Q: The target is a DUF695 domain-containing protein from Bacteroidota: MSQYIDSYYLVENRTLEVINTFFSKYLPSGKEELAMDYPFPQYSDTPQTIYHSVKELLLYLGNNPDSEYIIYFKNKDELSEIKQIVLQYTDDGKLIFGVSSIGNDPSSSKSIQLFREIKNFLNSHNACATIEEPPPTNSLDFVDFCDERYRI

The starting binder is a nanobody, numbered sequentially along its chain: QVQLVESGGGSVQAGGSLRLSCAASGTTSSLEVFGWFRQAPGKEREGVAALNAVYGTTYYADSVKGRFTVSLDNAKNTVYLQMNSLKPEDTALYYCAASEFLLRQPLHKNLYQYWGQGTQVTVSA

A model of the two together, with the target as the first chain:
């Protein structure tokens, strides 16, 4: 039995401003990062650069549309319905927001309301909710993934 | 706050089987993902198998798919790696890892917070 509903939102604008606006709205009590150092390329044995703050990494990714990265954040507010945020930077200059929220039924009225609110806030045209199924990390496959899955 | 201890390593002939265990202790209720990694001499540590503790979803490297099985015993907080049809290329130090984050790419070592000390697996021709 699942404890989380995962929703994913493709957006065209991946600037630091978009990210900060999202966190101010949905994680106002702050966030906890998975890592303290951010190698680039992310999984290279010999990274070209290591960023020592997430802000520097996000600024670089916003200005470098060919760059891919996945970044994990937990909500510091333990009482919030929203528990985890994932930022997946795509290799074609886009961003997929991933939101993990409390629930086990993405078709419930509560889950649909949260999904629609976030989708509208992000102005996302390609979004879906799932349980247990991570989406593709590139934008074209992501659109196909959403077309085949739960849409609201 | 979390400790991971591997066991079950040893020597076996090619074609044989071994089962590795990873006992988790401490604040284990916060763990979302478990992973098995291995490191052969002179090589980078690589992902072998992983398991989402919440959904039960499993992930495997292509080199072990169909031969290795990862599983979790929630009552014992113990993760297993069943290794069948072993090859000399599987010879390595095997590590258990865990994360408090719900990982989307759980075969990447950079995403794990807790690590065991490793257990040696040696497969002779």
């Amino acid at each position: 039995m699942s404890q989380y509903i995962d929703s994913y939102y493709l957006v065209e604008n991946r600037t630091l401003e978009v990210i900060n606006t999202f966190f101010s709205k949905y994680l106002p009590s702050g966030k906890e990062e998975l890592a303290m150092d951010y190698p680039f390329p992310q999984y290279s044995d010999t990274p070209q650069t290591i960023y020592h703050s997430v802000k520097e990494l996000l600024l670089y990714l916003g200005n470098n549309p060919d760059s891919e990265y996945i970044i994990y954040f937990k909500n510091k507010d333990e009482l919030s319905e929203i528990k985890q945020i994932v930022l997946q930077y795509t290799d074609d200059g886009k961003l997929i927001f991933g939101v993990s929220s409390i629930g086990n039924d993405p078709s419930s009225s509560k889950s649909i309301q949260l999904f629609r609110e976030i989708k509208n806030f992000l102005n996302s045209h390609n979004a879906c909710a799932t349980i247990e199924e991570p989406p593709p990390t590139n934008s074209l496959d992501f659109v196909d993934f959403c077309d085949e899955r739960y849409r609201i | 706050q979390v400790q991971l201890v591997e066991s079950g390593g040893g020597s076996v002939q090619a074609g044989g089987s071994l089962r590795l265990s990873c006992a988790a202790s401490g604040t284990t209720s916060s763990l979302e993902v478990f992973g098995w990694f291995r490191q052969a001499p002179g090589k980078e540590r690589e992902g072998v198998a992983a398991l989402n503790a919440v959904y039960g979803t499993t992930y495997y490297a292509d080199s072990v798919k169909g031969r290795f099985t990862v599983s979790l015993d929630n009552a014992k907080n113990t993760v297993y790696l069943q290794m069948n049809s072993l090859k000399p290329e599987d010879t390595a130090l095997y590590y258990c890892a865990a994360s408090e984050f719900l990982l989307r790419q759980p075969l990447h070592k950079n995403l794990y917070q807790y690590w065991g000390q490793g257990t040696q697996v040696t497969v002779s021709a």

A: Every structure here, and every gain, loss or tie in binding, is computed rather than measured.

Q: Does L102P+R104G, in CDR3, hurt the nanobody's binding?

A: Yes, it is predicted to hurt. The binder's R104 gives up a salt bridge to target D6 and hydrogen bonds to Y8 and Y72. Proline at 102 rests against target Y4 but, lacking an amide hydrogen, loses the backbone bond to Q84. The pose shifts, and either substitution could be responsible. The starting sequence remains the parent.

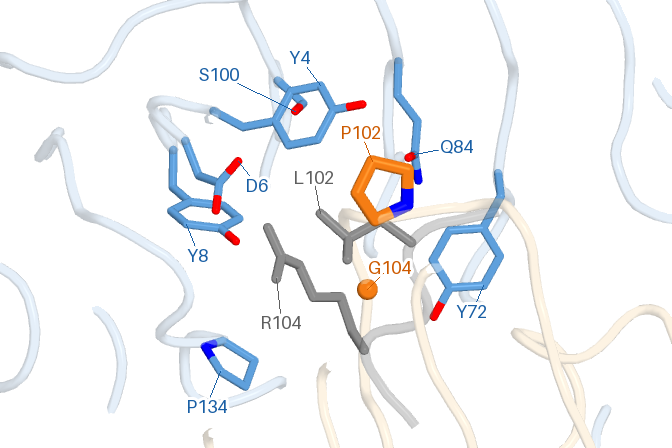
L102P+R104G near target Y4, D6, Y8, Y72 and Q84, with old side chains gray, new ones orange and target residues blue. These views use one predicted model apiece and draw its polar contacts as dashes; the text goes by what most predictions agree on, which may be fewer bonds.

Q: Is the E32D+Y55R+N110K mutant better, worse or the same as the parent sequence?

A: Better, by prediction. In CDR1, D32 trades a hydrogen bond to target Y4 for a salt bridge with K74. In CDR2, R55 keeps tyrosine's hydrogen bond to the target backbone at Y4 and adds another at I131. In CDR3, position 110 moves its hydrogen bond from the backbone of target Q42 to that of S44. No single substitution can be credited, and all three carry forward.

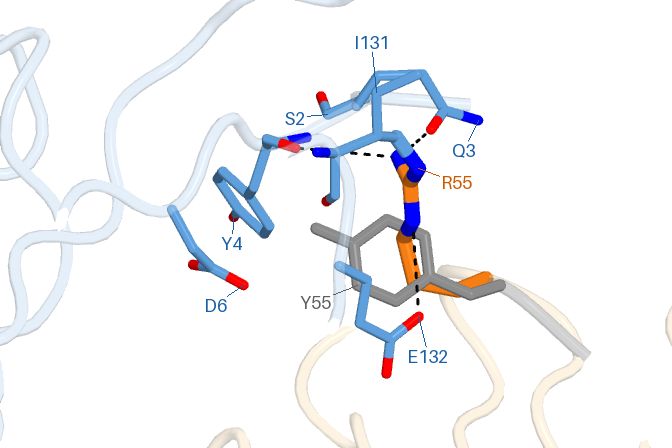
Y55R beside target Y4, I131 and E132.

Q: Does R55F improve recognition of the target?

A: No, modelled recognition worsens. Phenylalanine lies against target S2, Y4, D6 and I131 but cannot make arginine's hydrogen bonds to the Y4 and I131 backbone. This spot seems to reward a hydrogen-bond donor.

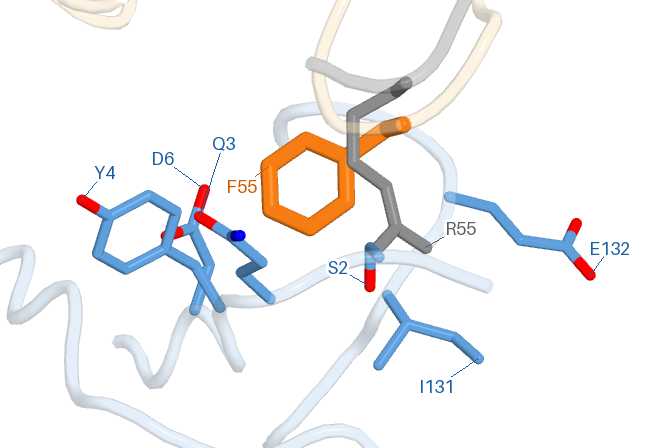
R55F among target S2, Y4, D6 and I131.

Q: I only have budget for mutants that improve binding. Does F101L+H108F, in CDR3, qualify?

A: It doesn't; predicted binding falls sharply, and no reliable placement emerges. In the parent sequence, F101 nestles among target E33, L34, Y72, F73 and K74, while H108 leans on Y43. Leucine may fill the ring's space poorly, but the substitutions cannot be separated.

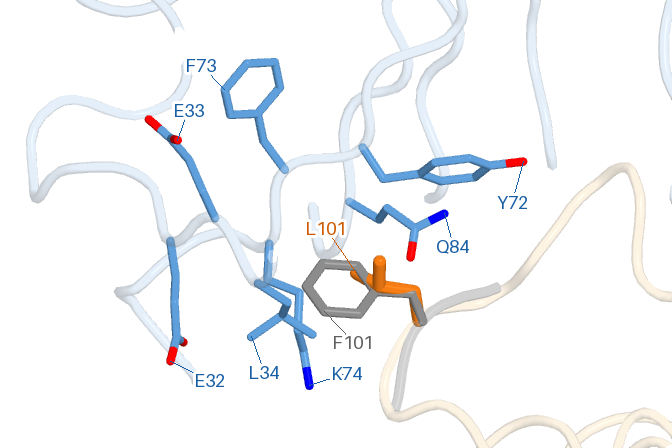
F101L with target L34, Y72, F73 and K74.

Q: Comment on whether N52S+R104A+K110A favours or disfavours binding.

A: It strongly disfavours binding in the model. Alanine at 104 keeps the backbone bond to target Y72 but abandons Y8, V86, Q88, P134 and P135. The binder's A110 loses the hydrogen bond to target S44, while CDR2 position 52 has no consistent contact either way. Emptying the space around 104 is a plausible cause.

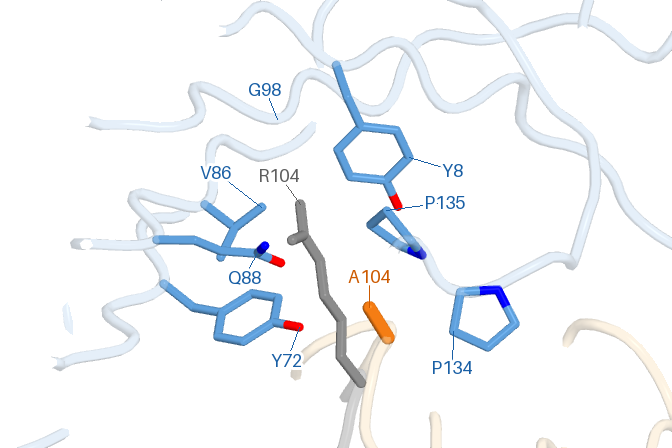
R104A facing target Y8, Y72, V86, Q88 and P134.

Q: In which direction does L102F+L103R, in CDR3, push binding?

A: Steeply downward, as computed, with the nanobody in a different pose. The binder's L102 loses its hold on target Y4 and Q84, its replacement only grazing S2. R103 leaves target Y72 for a salt bridge with D6 and a hydrogen bond to S100, which apparently cannot replace the original fit.

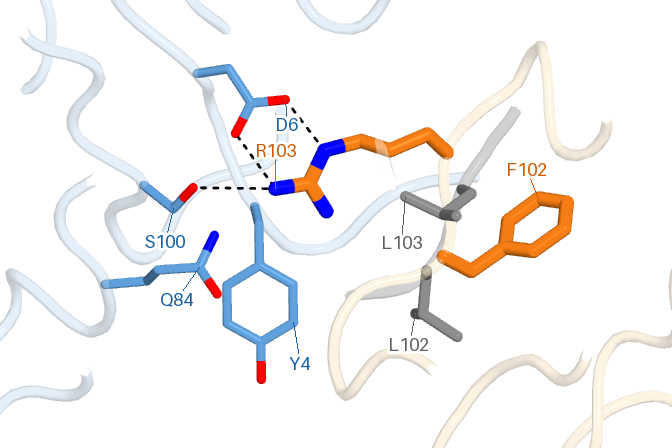
L102F+L103R near target Y4, D6, Q84 and S100, with the old binder laid onto the new pose.

Q: Does S29D+V33N+R104W hurt binding?

A: No, predicted binding is essentially unchanged. The binder's W104 keeps the backbone bond to target Y72 and spreads over Y8, I70, V86, Q88, I96, G98, P134 and P135, though neighbouring Q105 lets go of target Y43 and I70. In CDR1, D29 just brushes target M1 and N33 finds no steady partner. Gains and losses may cancel, and the parent sequence stays.

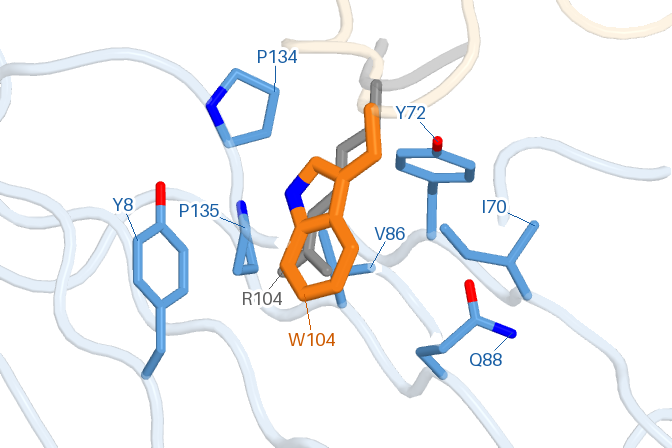
R104W among target Y8, I70, V86, P134 and P135.

Q: Is R55W+F101L+L111V better, worse or the same?

A: Much worse, by prediction, with no trustworthy pose. It removes the arginine that bonds to the target backbone, the ring at 101, and a CDR3 leucine touching target L34, Y43 and Y72. Both F101L mutants lose a dependable pose, which casts suspicion on that substitution without isolating it.

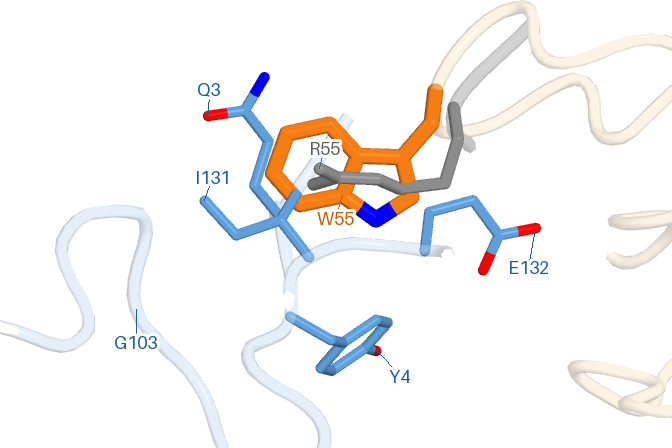
R55W near target Y4, I131 and E132.

Q: Does R104W+K110R improve recognition?

A: Yes, modelled recognition improves, and this becomes the parent sequence. Tryptophan again fills the largely nonpolar pocket around target I70, V86, I96 and P134, which should suit a broad ring. The binder's R110 keeps the bond to target S44 and adds contact with P39. Since the earlier R104W mutant only ties, either R110 helps here or the CDR1 substitutions there offset a gain.

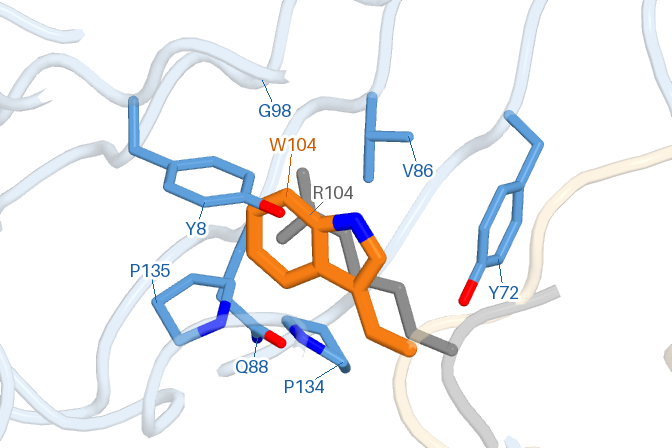
R104W with target Y8, Y72, V86, Q88 and P134.

Q: Does D32L qualify for my budget?

A: It qualifies; predicted binding goes up, and L32 carries forward. The binder loses its salt bridge to target K74, and leucine hardly reaches Y4. Elsewhere, its R110 swaps the bond to target S44 for a salt bridge with D37. The local contacts don't explain the gain, but the K74 salt bridge appears dispensable.

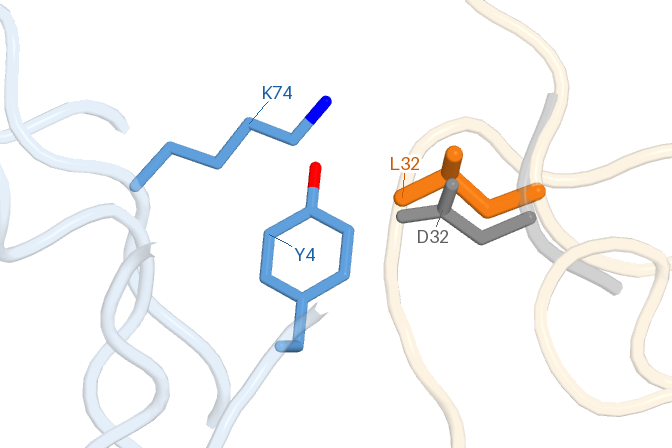
D32L near target Y4 and K74.

Q: Does L111A favour or disfavour binding?

A: It is predicted to disfavour it. Leucine covers target L34 and Y72, whereas alanine scarcely reaches L34, and the binder's R110 also loses its bridge to target D37. This hydrophobic patch probably needs the longer side chain.

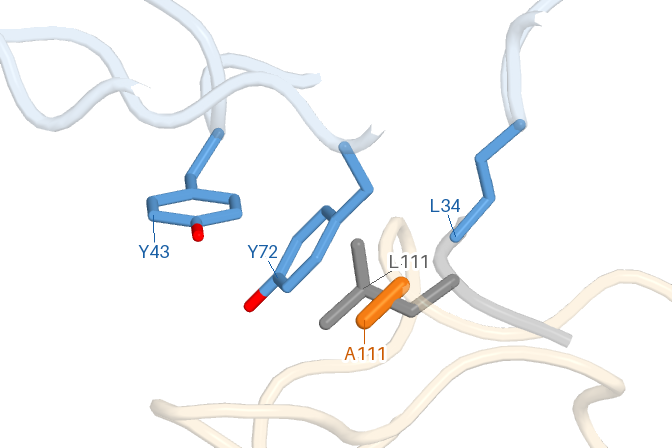
L111A beside target L34, Y43 and Y72.

Q: Which way does Y59N+L103Y push binding?

A: Far downward, in the model. In CDR2, position 59 loses only a glancing contact with target P134. Tyrosine at 103 keeps leucine's contact with target Y72 and adds L34, so the contacts offer little explanation.

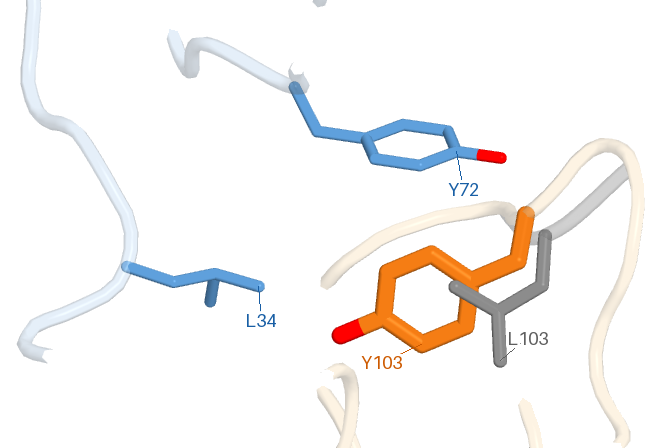
L103Y against target L34 and Y72.

Q: Does L103F hurt binding?

A: Yes, it is expected to hurt badly. Like tyrosine, phenylalanine touches target L34 as well as Y72. This lone substitution suggests that a ring at 103 could account for the previous drop too. It may crowd the site or strain the loop, though the contacts don't show how.

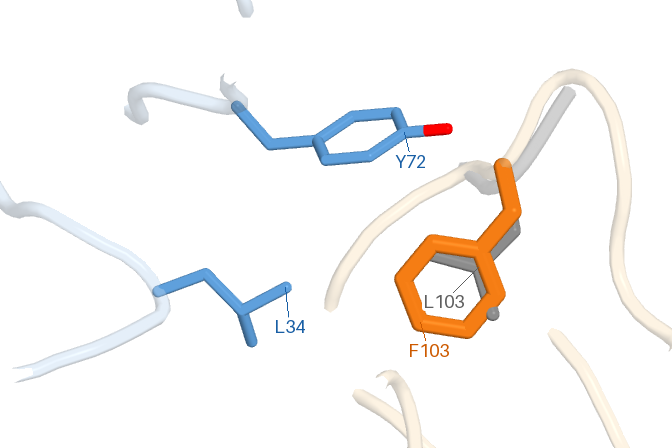
L103F against target L34 and Y72.

Q: How does W104P compare with the parent sequence?

A: It is predicted to be far worse. Proline touches only target Y72 and P134, vacating most of the pocket, and cannot donate the backbone hydrogen bond to Y72. The binder's E100 also loses its backbone bond to target K74. Both bulk and backbone pairing probably matter.

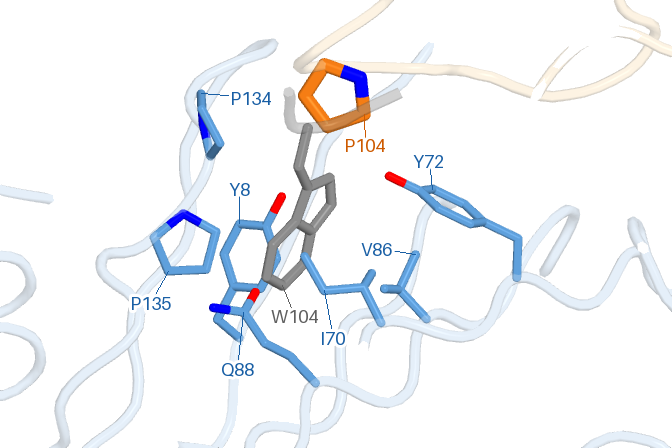
W104P with target Y8, I70, Y72, V86 and P134.

Q: Does F101P improve recognition?

A: No, modelled recognition worsens greatly. Proline retains target L34 and Y72 but loses F73, K74 and Q84, and again the backbone bond from binder E100 to target K74 disappears. The large ring seems to anchor this stretch, which proline may also distort.

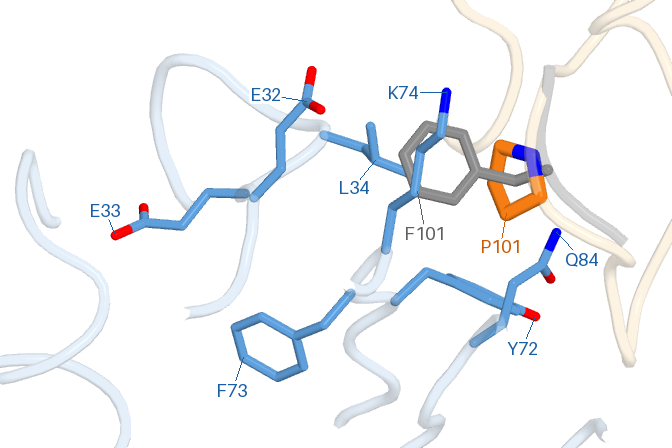
F101P among target L34, Y72, F73, K74 and Q84.

Q: Does L32E+W104R+R110G earn a place in my budget?

A: It doesn't; predicted binding goes down and the pose shifts. The binder's E32 and R104 form salt bridges with target K74 and D6, respectively. But tryptophan's broad contact is gone, and G110 forfeits target D37 and P39. The new charge pairs apparently do not cover those losses.

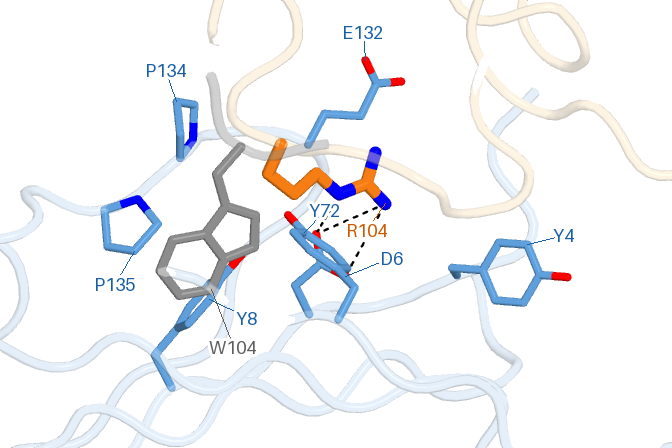
W104R near target D6, Y8, Y72, E132 and P134.

Q: Which design comes out best overall?

A: The D32L mutant, which differs from the start by E32L+Y55R+R104W+N110R. It is predicted to bind far better than the start, with a confidently modelled interface: QVQLVESGGGSVQAGGSLRLSCAASGTTSSLLVFGWFRQAPGKEREGVAALNAVRGTTYYADSVKGRFTVSLDNAKNTVYLQMNSLKPEDTALYYCAASEFLLWQPLHKRLYQYWGQGTQVTVSA

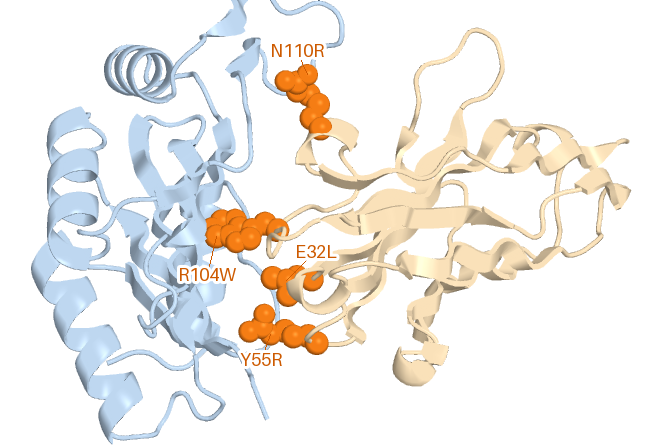
The final complex, with the target pale blue, the binder pale orange and side chains that differ from the start as orange spheres.

Q: What does this target want from a binder?

A: The predictions favour a CDR3 whose backbone pairs with target K74, Q84 and Y72 through binder positions 100, 102 and 104. Hydrophobic side chains surround those bonds: phenylalanine at 101, leucines at 103 and 111 against target Y72, and tryptophan at 104 in the pocket lined by I70, V86, I96 and P134.

Around that core, they favour arginine at 55, bonding to the target's Y4 and I131 backbone and pairing with D6, and arginine at 110, pairing with target D37. At 32, leucine is preferred to aspartate despite making little contact.

They disfavour proline at 101 or 104, aromatic rings at 103, phenylalanine at 55, and small side chains at 104 or 111. An added contact or salt bridge is no assurance of stronger predicted binding, especially when it disturbs the hydrophobic core.